Engineer: This site on a bacterial radical SAM protein combines an exposed strand edge, nonpolar side chains and a rim of positive charge. How does a 67-residue minibinder cover the greasy surface while satisfying the polar groups?

The target sequence is: MFRQYPLTLQIEPTRRCNLKCKICMRRNLSDSDSTLSLDDFKEILKCGSFQYVGLHGWGEPLLNPHLFEMITYAESQGIYTNLTTNGTMIENNIDGVFSSGLREIAFGVYDKELFLSVLPHIGNLVDQRDRQGLKLPKIYMDITIFKGSVDHIPELLDLAAELRVDAVILHRLFNVYKVSRSAEYISMKAEKSLVAEAISQAKKKSLNLYLPQRHSLPCKVVKHCIFITAEGKATPCCFLPESYLGDAVKDGVQEIMVSKRYADFVKTMGKHPICSKCRW

The starting binder is: RKRTIRLRDKDGEVAARVIEDDDFPFALFEINSKLADAFFLDILQQAVERILEGDVDKDEEDIDLSN

Co-folded model of the target and the binder:
Amino acid sequence: MFRQYPLTLQIEPTRRCNLKCKICMRRNLSDSDSTLSLDDFKEILKCGSFQYVGLHGWGEPLLNPHLFEMITYAESQGIYTNLTTNGTMIENNIDGVFSSGLREIAFGVYDKELFLSVLPHIGNLVDQRDRQGLKLPKIYMDITIFKGSVDHIPELLDLAAELRVDAVILHRLFNVYKVSRSAEYISMKAEKSLVAEAISQAKKKSLNLYLPQRHSLPCKVVKHCIFITAEGKATPCCFLPESYLGDAVKDGVQEIMVSKRYADFVKTMGKHPICSKCRW
Amino acid sequence: RKRTIRLRDKDGEVAARVIEDDDFPFALFEINSKLADAFFLDILQQAVERILEGDVDKDEEDIDLSN
Repeated sequence: MFRQYPLTLQIEPTRRCNLKCKICMRRNLSDSDSTLSLDDFKEILKCGSFQYVGLHGWGEPLLNPHLFEMITYAESQGIYTNLTTNGTMIENNIDGVFSSGLREIAFGVYDKELFLSVLPHIGNLVDQRDRQGLKLPKIYMDITIFKGSVDHIPELLDLAAELRVDAVILHRLFNVYKVSRSAEYISMKAEKSLVAEAISQAKKKSLNLYLPQRHSLPCKVVKHCIFITAEGKATPCCFLPESYLGDAVKDGVQEIMVSKRYADFVKTMGKHPICSKCRW
Repeated sequence: RKRTIRLRDKDGEVAARVIEDDDFPFALFEINSKLADAFFLDILQQAVERILEGDVDKDEEDIDLSN
């Protein structure tokens, strides 16, 4: 049985993004421009008692002008925050990162050219945190495992260690919608070999890793997380952003979690056309 | 349910941890030691494989690297 109350909310601050990454499904979504208001964000959080909120989705969070106010509000309510960003706007937002109470920030490494342009910004953020004697935020690199990245991951781990990031997140590709033909999966055997090599390198460099877990249905994401779009619509998963479960602002997440629509999703998840093909 | 395997050095200090949590979609691998011992690496890789495959019976397990 799932938790009656989700441990984590994933809340999309905006659907807007300044990039068109090859492996991103944003272009295939019907909503392209919605931005969540601070008032709606506060209303969503008032409807329950959550432990974590992830301020990310299919847009770039730093394009929401209220992002750091959202973080400060959530932290004032005892809700721990994380943020995933493409990193292209971080240099103009360093003060907000350090003053908002943000606990974790992850830099998505999806494209080699983007990564090279963001690398100095990651290093600068680590250097400034450390020089100021700050313990937060924890700073991560978030790397998608697919055919186009697998040969470069060892080099990326070395760079992560050199930059002194706090951990690297290695996660599986989601491309069930086939948004890019160049975004090809690797085999499970190849993934095992990659993970073994990553552990060997991380040990040598004293680098922490977040590793992809065994896949199961119902999956661990759906068991403990609800995704809320920039329109305030609750969905069962960030990979199902158009699978409407209810209005998170008006109905409240707690009521949505006990709804017939949610129960029907969980009951049929094993045969769901997307979830049955998902490797997460 | 949370499953933790700790690898301890000869002084009893935690050299590494591998953590699986039913409430979290990733397994956490933390390392606290720069030992280049091939035995340490072999035991660590076995522990991660056990966690990732669900081959762990106890919620807490300690492994002594000083064997």

Analyst: It pairs its third strand with the target's Leu209 and Leu211 and lays a helix against the target helix bearing Ile199. All structures and binding outcomes here are computed predictions, not measurements.

Engineer: What does I31Y do?

Analyst: Binder Ile31, in the third strand, rests against target Lys203, Ser206 and Leu207, with a backbone hydrogen bond to Asn208. The candidate ranks worse than the start. It has no reliable pose, so crowding by the larger ring is only a guess.

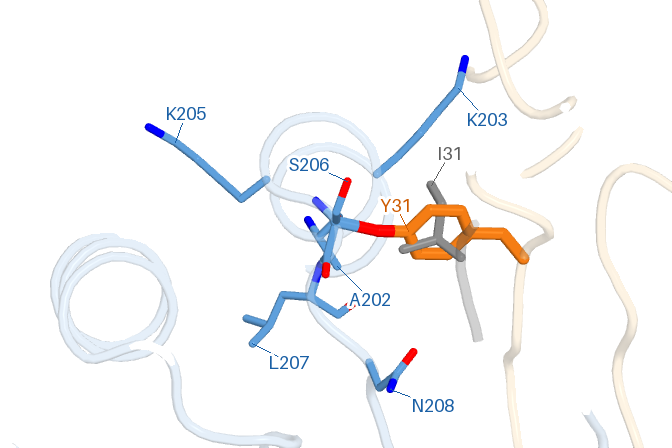
I31Y near target Lys203, Ser206 and Asn208, with the old side chain gray, the new one orange and target residues blue. In every panel, a dashed line is a polar contact in that particular model; the description keeps to bonds found in a majority of the models.

Engineer: And A27Y, in the same strand?

Analyst: Binder Ala27 pairs backbone to backbone with target Leu211. Tyrosine is predicted to be harmful, so the start remains the current lead. The binder's placement becomes uncertain, perhaps because a ring cannot fit where the strands meet.

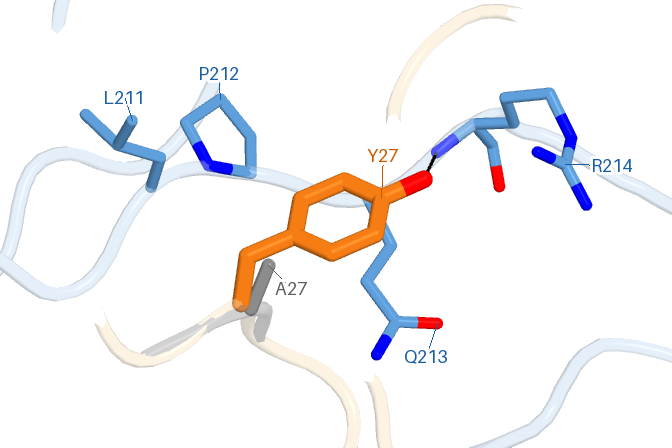
A27Y beside target Leu211, Pro212 and Gln213.

Engineer: What about V48Y, in the binder's helix?

Analyst: Val48 touches target Ile199. Predicted affinity rises sharply, and this candidate becomes the current lead. Tyr48 lies against target Val195, Ile199 and Leu211 and hydrogen-bonds to the Pro212 backbone. The ring probably fills the nonpolar space between the target's helix and strand, with its hydroxyl securing the far end.

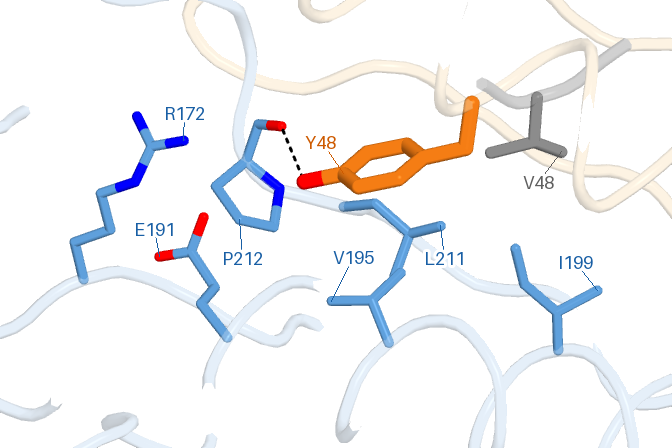
V48Y among target Val195, Ile199, Leu211 and Pro212.

Engineer: How does L52D fare, one helical turn along?

Analyst: Binder Leu52 leans on target Lys192. The substitution is predicted to destabilize the complex greatly, and no dependable pose emerges. Aspartate might seem a natural partner for lysine, but leucine may be covering the lysine's hydrocarbon stem, which a short carboxylate does poorly.

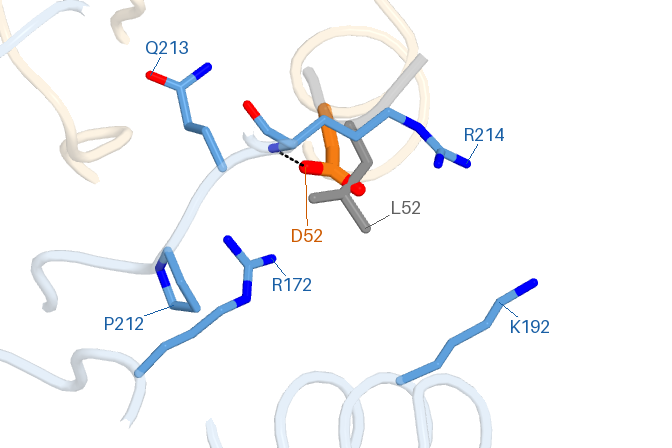
L52D near target Lys192, Gln213 and Arg214.

Engineer: What happens with Y48L?

Analyst: Binder Tyr48 spans target Val195, Ile199 and Leu211 and bonds to Pro212. Leucine ranks far worse, leaving the binding geometry unresolved. Being nonpolar is apparently insufficient here without tyrosine's reach or hydroxyl.

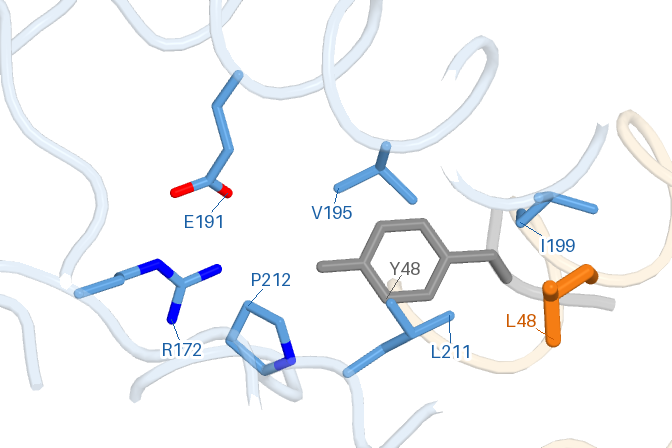
Y48L with target Val195, Ile199, Leu211 and Pro212.

Engineer: K34E reverses a charge in a binder loop. What follows?

Analyst: Lys34 sits against target Lys205 and Ser206. Predicted affinity falls. Glu34 only grazes Ser206 and forms no salt bridge with the nearby lysines, so it seems to give up packing without compensation.

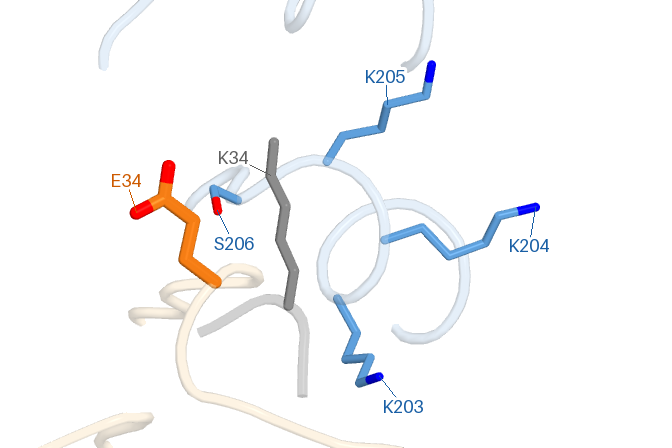
K34E beside target Lys205 and Ser206.

Engineer: And F39I?

Analyst: Binder Phe39 is a loop residue with no lasting target contact. The substitution is predicted to be helpful and joins Tyr48 in the current lead. Ile39 has no lasting contact either. Elsewhere, binder Asp23 now touches target Lys223 and trades its earlier His224 contacts for a backbone hydrogen bond, while binder Phe24 meets His224. The effect may be indirect, since nothing at position 39 explains it.

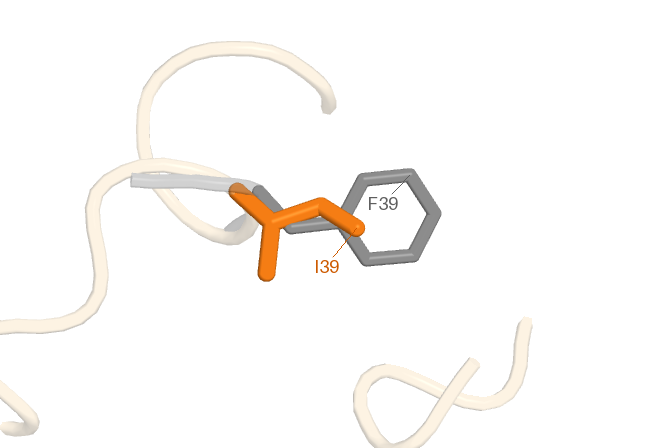
F39I, with no target residue close enough to be drawn.

Engineer: What does P25D do, in the loop before the third strand?

Analyst: Binder Pro25 contacts target Val221 and His224 and shares a backbone hydrogen bond with Gln213. Aspartate is predicted to impair binding. It hydrogen-bonds to target Trp280, but proline's contacts vanish and the neighboring loop contacts revert. Proline's rigidity and nonpolar ring probably matter more than the new bond.

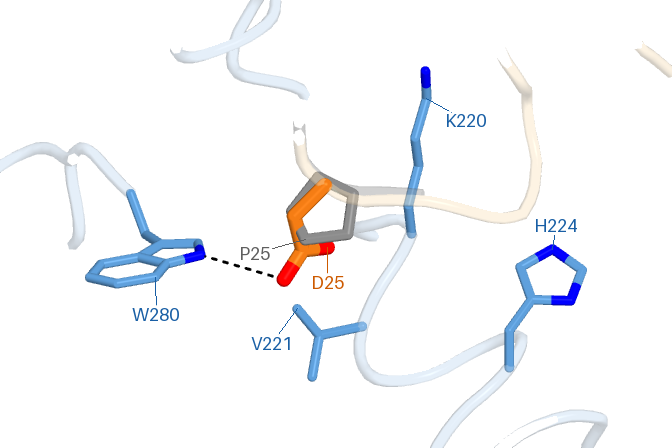
P25D near target Val221, His224 and Trp280.

Engineer: What about Y48V, with Ile39 in place?

Analyst: Binder Tyr48 still touches target Val195, Ile199, Leu211 and the Pro212 backbone. Predicted affinity falls steeply. Of these, valine reaches only Ile199, which supports the idea that this position needs to bridge the target's helix and strand.

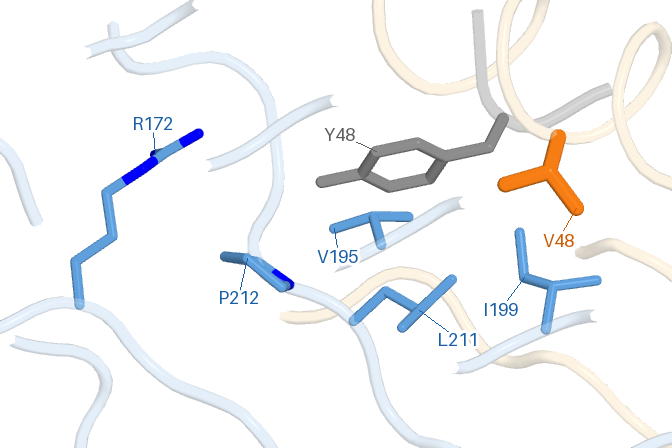
Y48V among target Val195, Ile199, Leu211 and Pro212.

Engineer: How does F29L compare with the current lead?

Analyst: Binder Phe29 covers target Ile199 and Leu211 while its backbone pairs with Leu209. The candidate ranks far worse. Leucine keeps those contacts and even adds packing against Leu209, so local contacts do not explain the drop. The ring's shape may help seat the binder, since the more distant binder residues Asp21 and Asp23 lose backbone hydrogen bonds to the target.

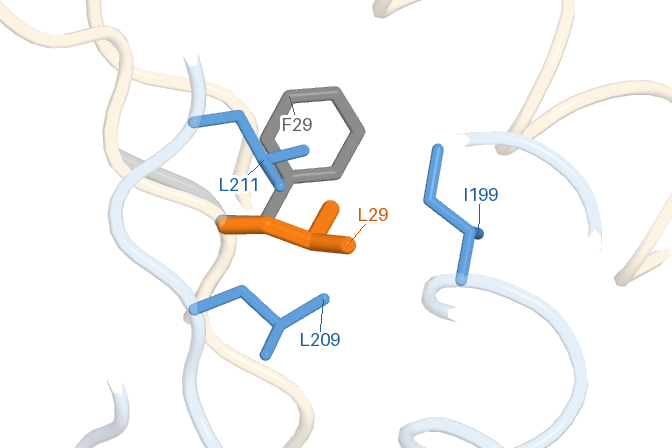
F29L against target Ile199, Leu209 and Leu211.

Engineer: And L52Y?

Analyst: Binder Leu52 rests on target Lys192. Tyrosine is predicted to be harmful. It keeps that contact, reaches target Gln213 and Arg214, and makes a backbone hydrogen bond to Arg214, but binder Asp21 loses its bond to Gln213. The added bulk may disturb its surroundings.

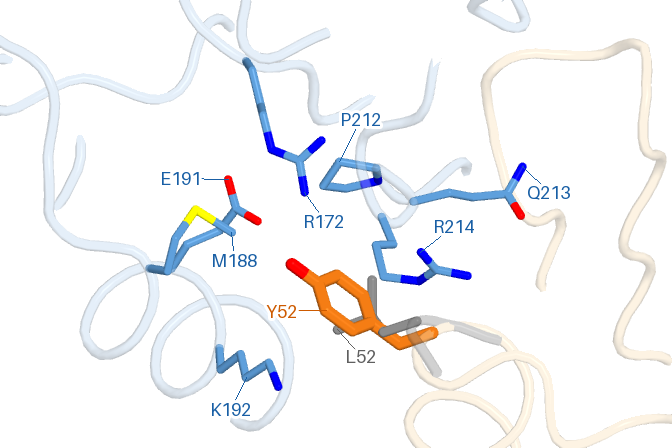
L52Y near target Lys192, Gln213 and Arg214.

Engineer: What comes of G54D, in the loop after the binder's helix?

Analyst: Gly54 just brushes target Arg214. The substitution is predicted to impair binding severely, even though Asp54 packs against Arg214 and forms a salt bridge with it, as do binder Glu20 and Asp22. Those gains do not explain the result. The loop may need a backbone conformation that glycine adopts most easily.

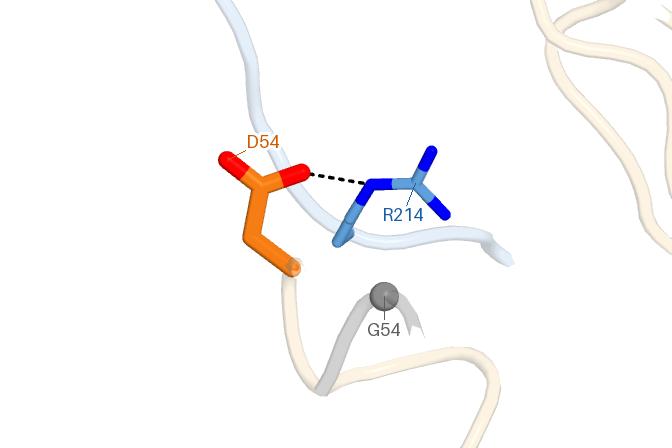
G54D beside target Arg214.

Engineer: And G54W?

Analyst: It replaces the same glycine, with its glancing contact to target Arg214, and ranks far worse. Trp54 finds no stable partner, the binder shifts, and loop contacts to target Lys223 and His224 are lost. Two such different replacements both suggest a need for glycine's small size or flexibility.

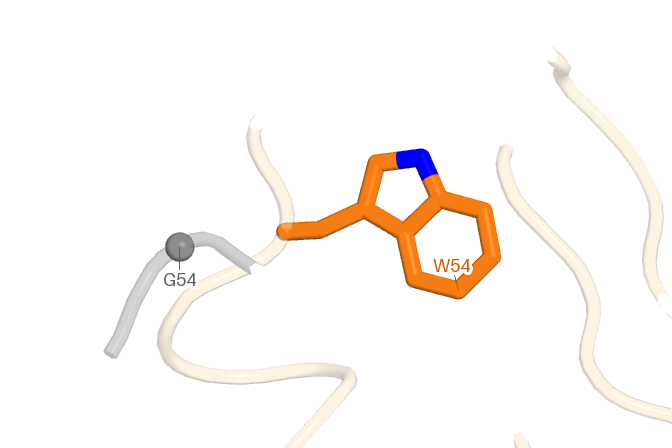
G54W, with the old binder laid onto the new pose and no target residue close enough to be drawn.

Engineer: What does F29W do?

Analyst: Binder Phe29 lies on target Ile199 and Leu211 and pairs with Leu209. Tryptophan is predicted to destabilize the complex strongly, and the binder cannot be placed with confidence. Taken with leucine, this suggests a space closely matched to phenylalanine.

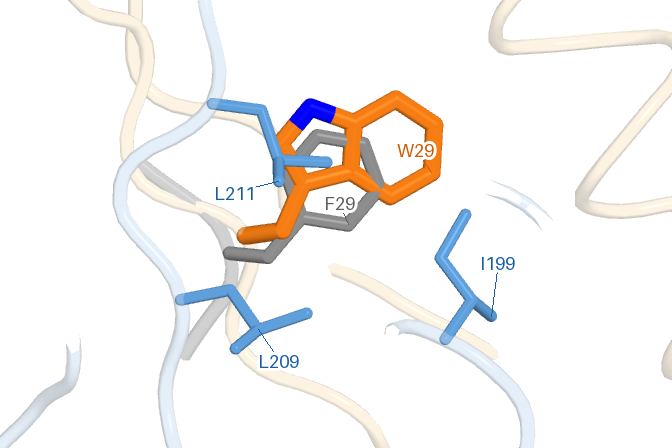
F29W with target Ile199, Leu209 and Leu211.

Engineer: How about F40P, just before the binder's helix?

Analyst: Phe40 touches target Lys203. Proline is predicted to improve binding and is carried into the current lead. It makes no persistent target contact, and binder Ile31 loses packing on target Ala202 and Lys203, as does binder Lys34 on Ser206. The contacts therefore offer no explanation, though proline may stiffen the entry to the helix.

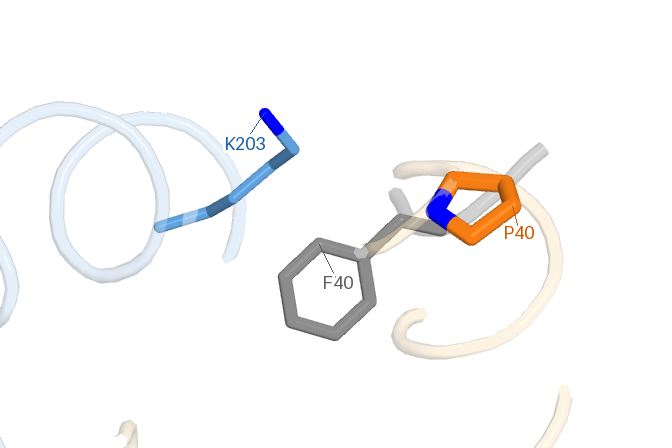
F40P near target Lys203.

Engineer: What is the effect of F24K?

Analyst: In its loop, binder Phe24 meets target Tyr210 and His224, with a backbone hydrogen bond to Gln213. The candidate ranks worse. Lys24 retains only the backbone bond, and binder Asp23 loses its salt bridge to target Lys223. An aromatic ring probably suits the neighboring rings better than a positive charge near this basic rim.

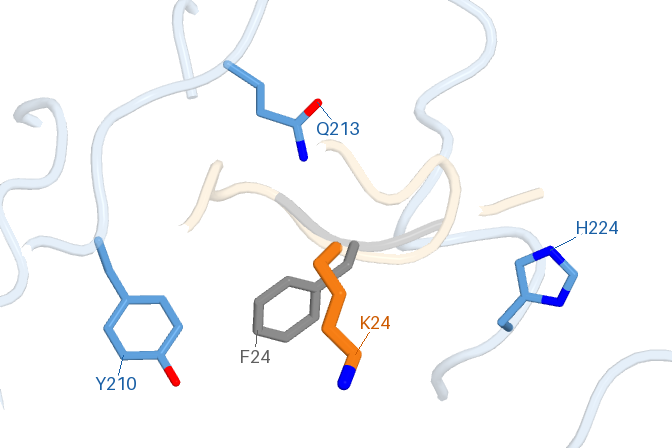
F24K beside target Tyr210, Gln213 and His224.

Engineer: And E30P?

Analyst: Binder Glu30, in the third strand, lies against target Asn208. Predicted affinity falls a long way, and there is no trustworthy pose. Proline lacks an amide hydrogen and restricts the backbone, so it plausibly distorts the pairing strand.

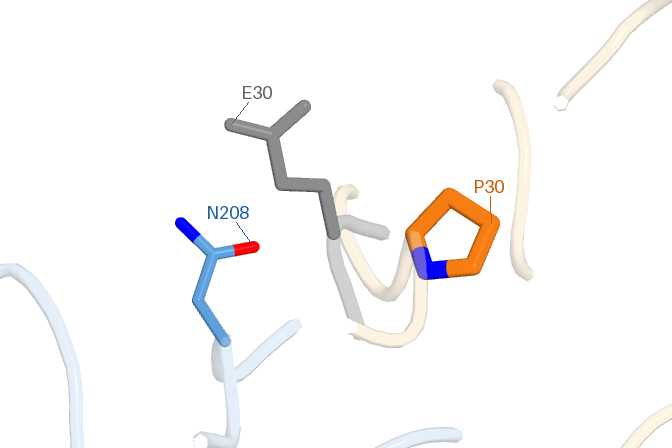
E30P next to target Asn208.

Engineer: Which candidate ranks best overall?

Analyst: The one carrying V48Y, F39I and F40P, which ranks far better than the start.

Its sequence is: RKRTIRLRDKDGEVAARVIEDDDFPFALFEINSKLADAIPLDILQQAYERILEGDVDKDEEDIDLSN

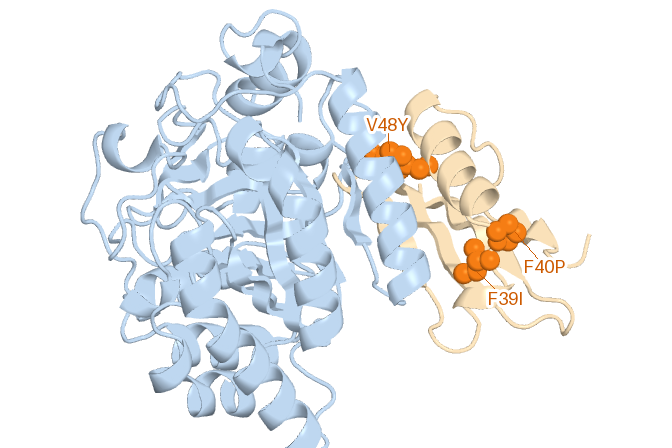
The final complex, with the target pale blue, the binder pale orange and side chains that differ from the start as orange spheres.

Engineer: What does this target want from a binder?

Analyst: The predictions favor an intact strand paired with target Leu209 and Leu211, with a small residue at binder position 27, phenylalanine at 29 and isoleucine over tyrosine at 31. Binder Phe26 also packs broadly, including on target Ile169, Tyr210 and Trp280, though no substitution tests it. From the helix, they favor tyrosine at 48, covering target Val195, Ile199 and Leu211 while bonding to the Pro212 backbone, and leucine at 52. In the binder's loops, they prefer an aromatic ring at 24, proline at 25 and glycine at 54, along with Ile39 and Pro40, which probably act indirectly.

They disfavor bulkier rings at 27, 29 and 31, proline at 30, smaller aliphatic residues at 29 or 48, and charges that replace packing at 24, 25 or 52. The target's positive rim does not automatically reward acids, since those at 34 and 54 lower predicted affinity, the latter despite a salt bridge.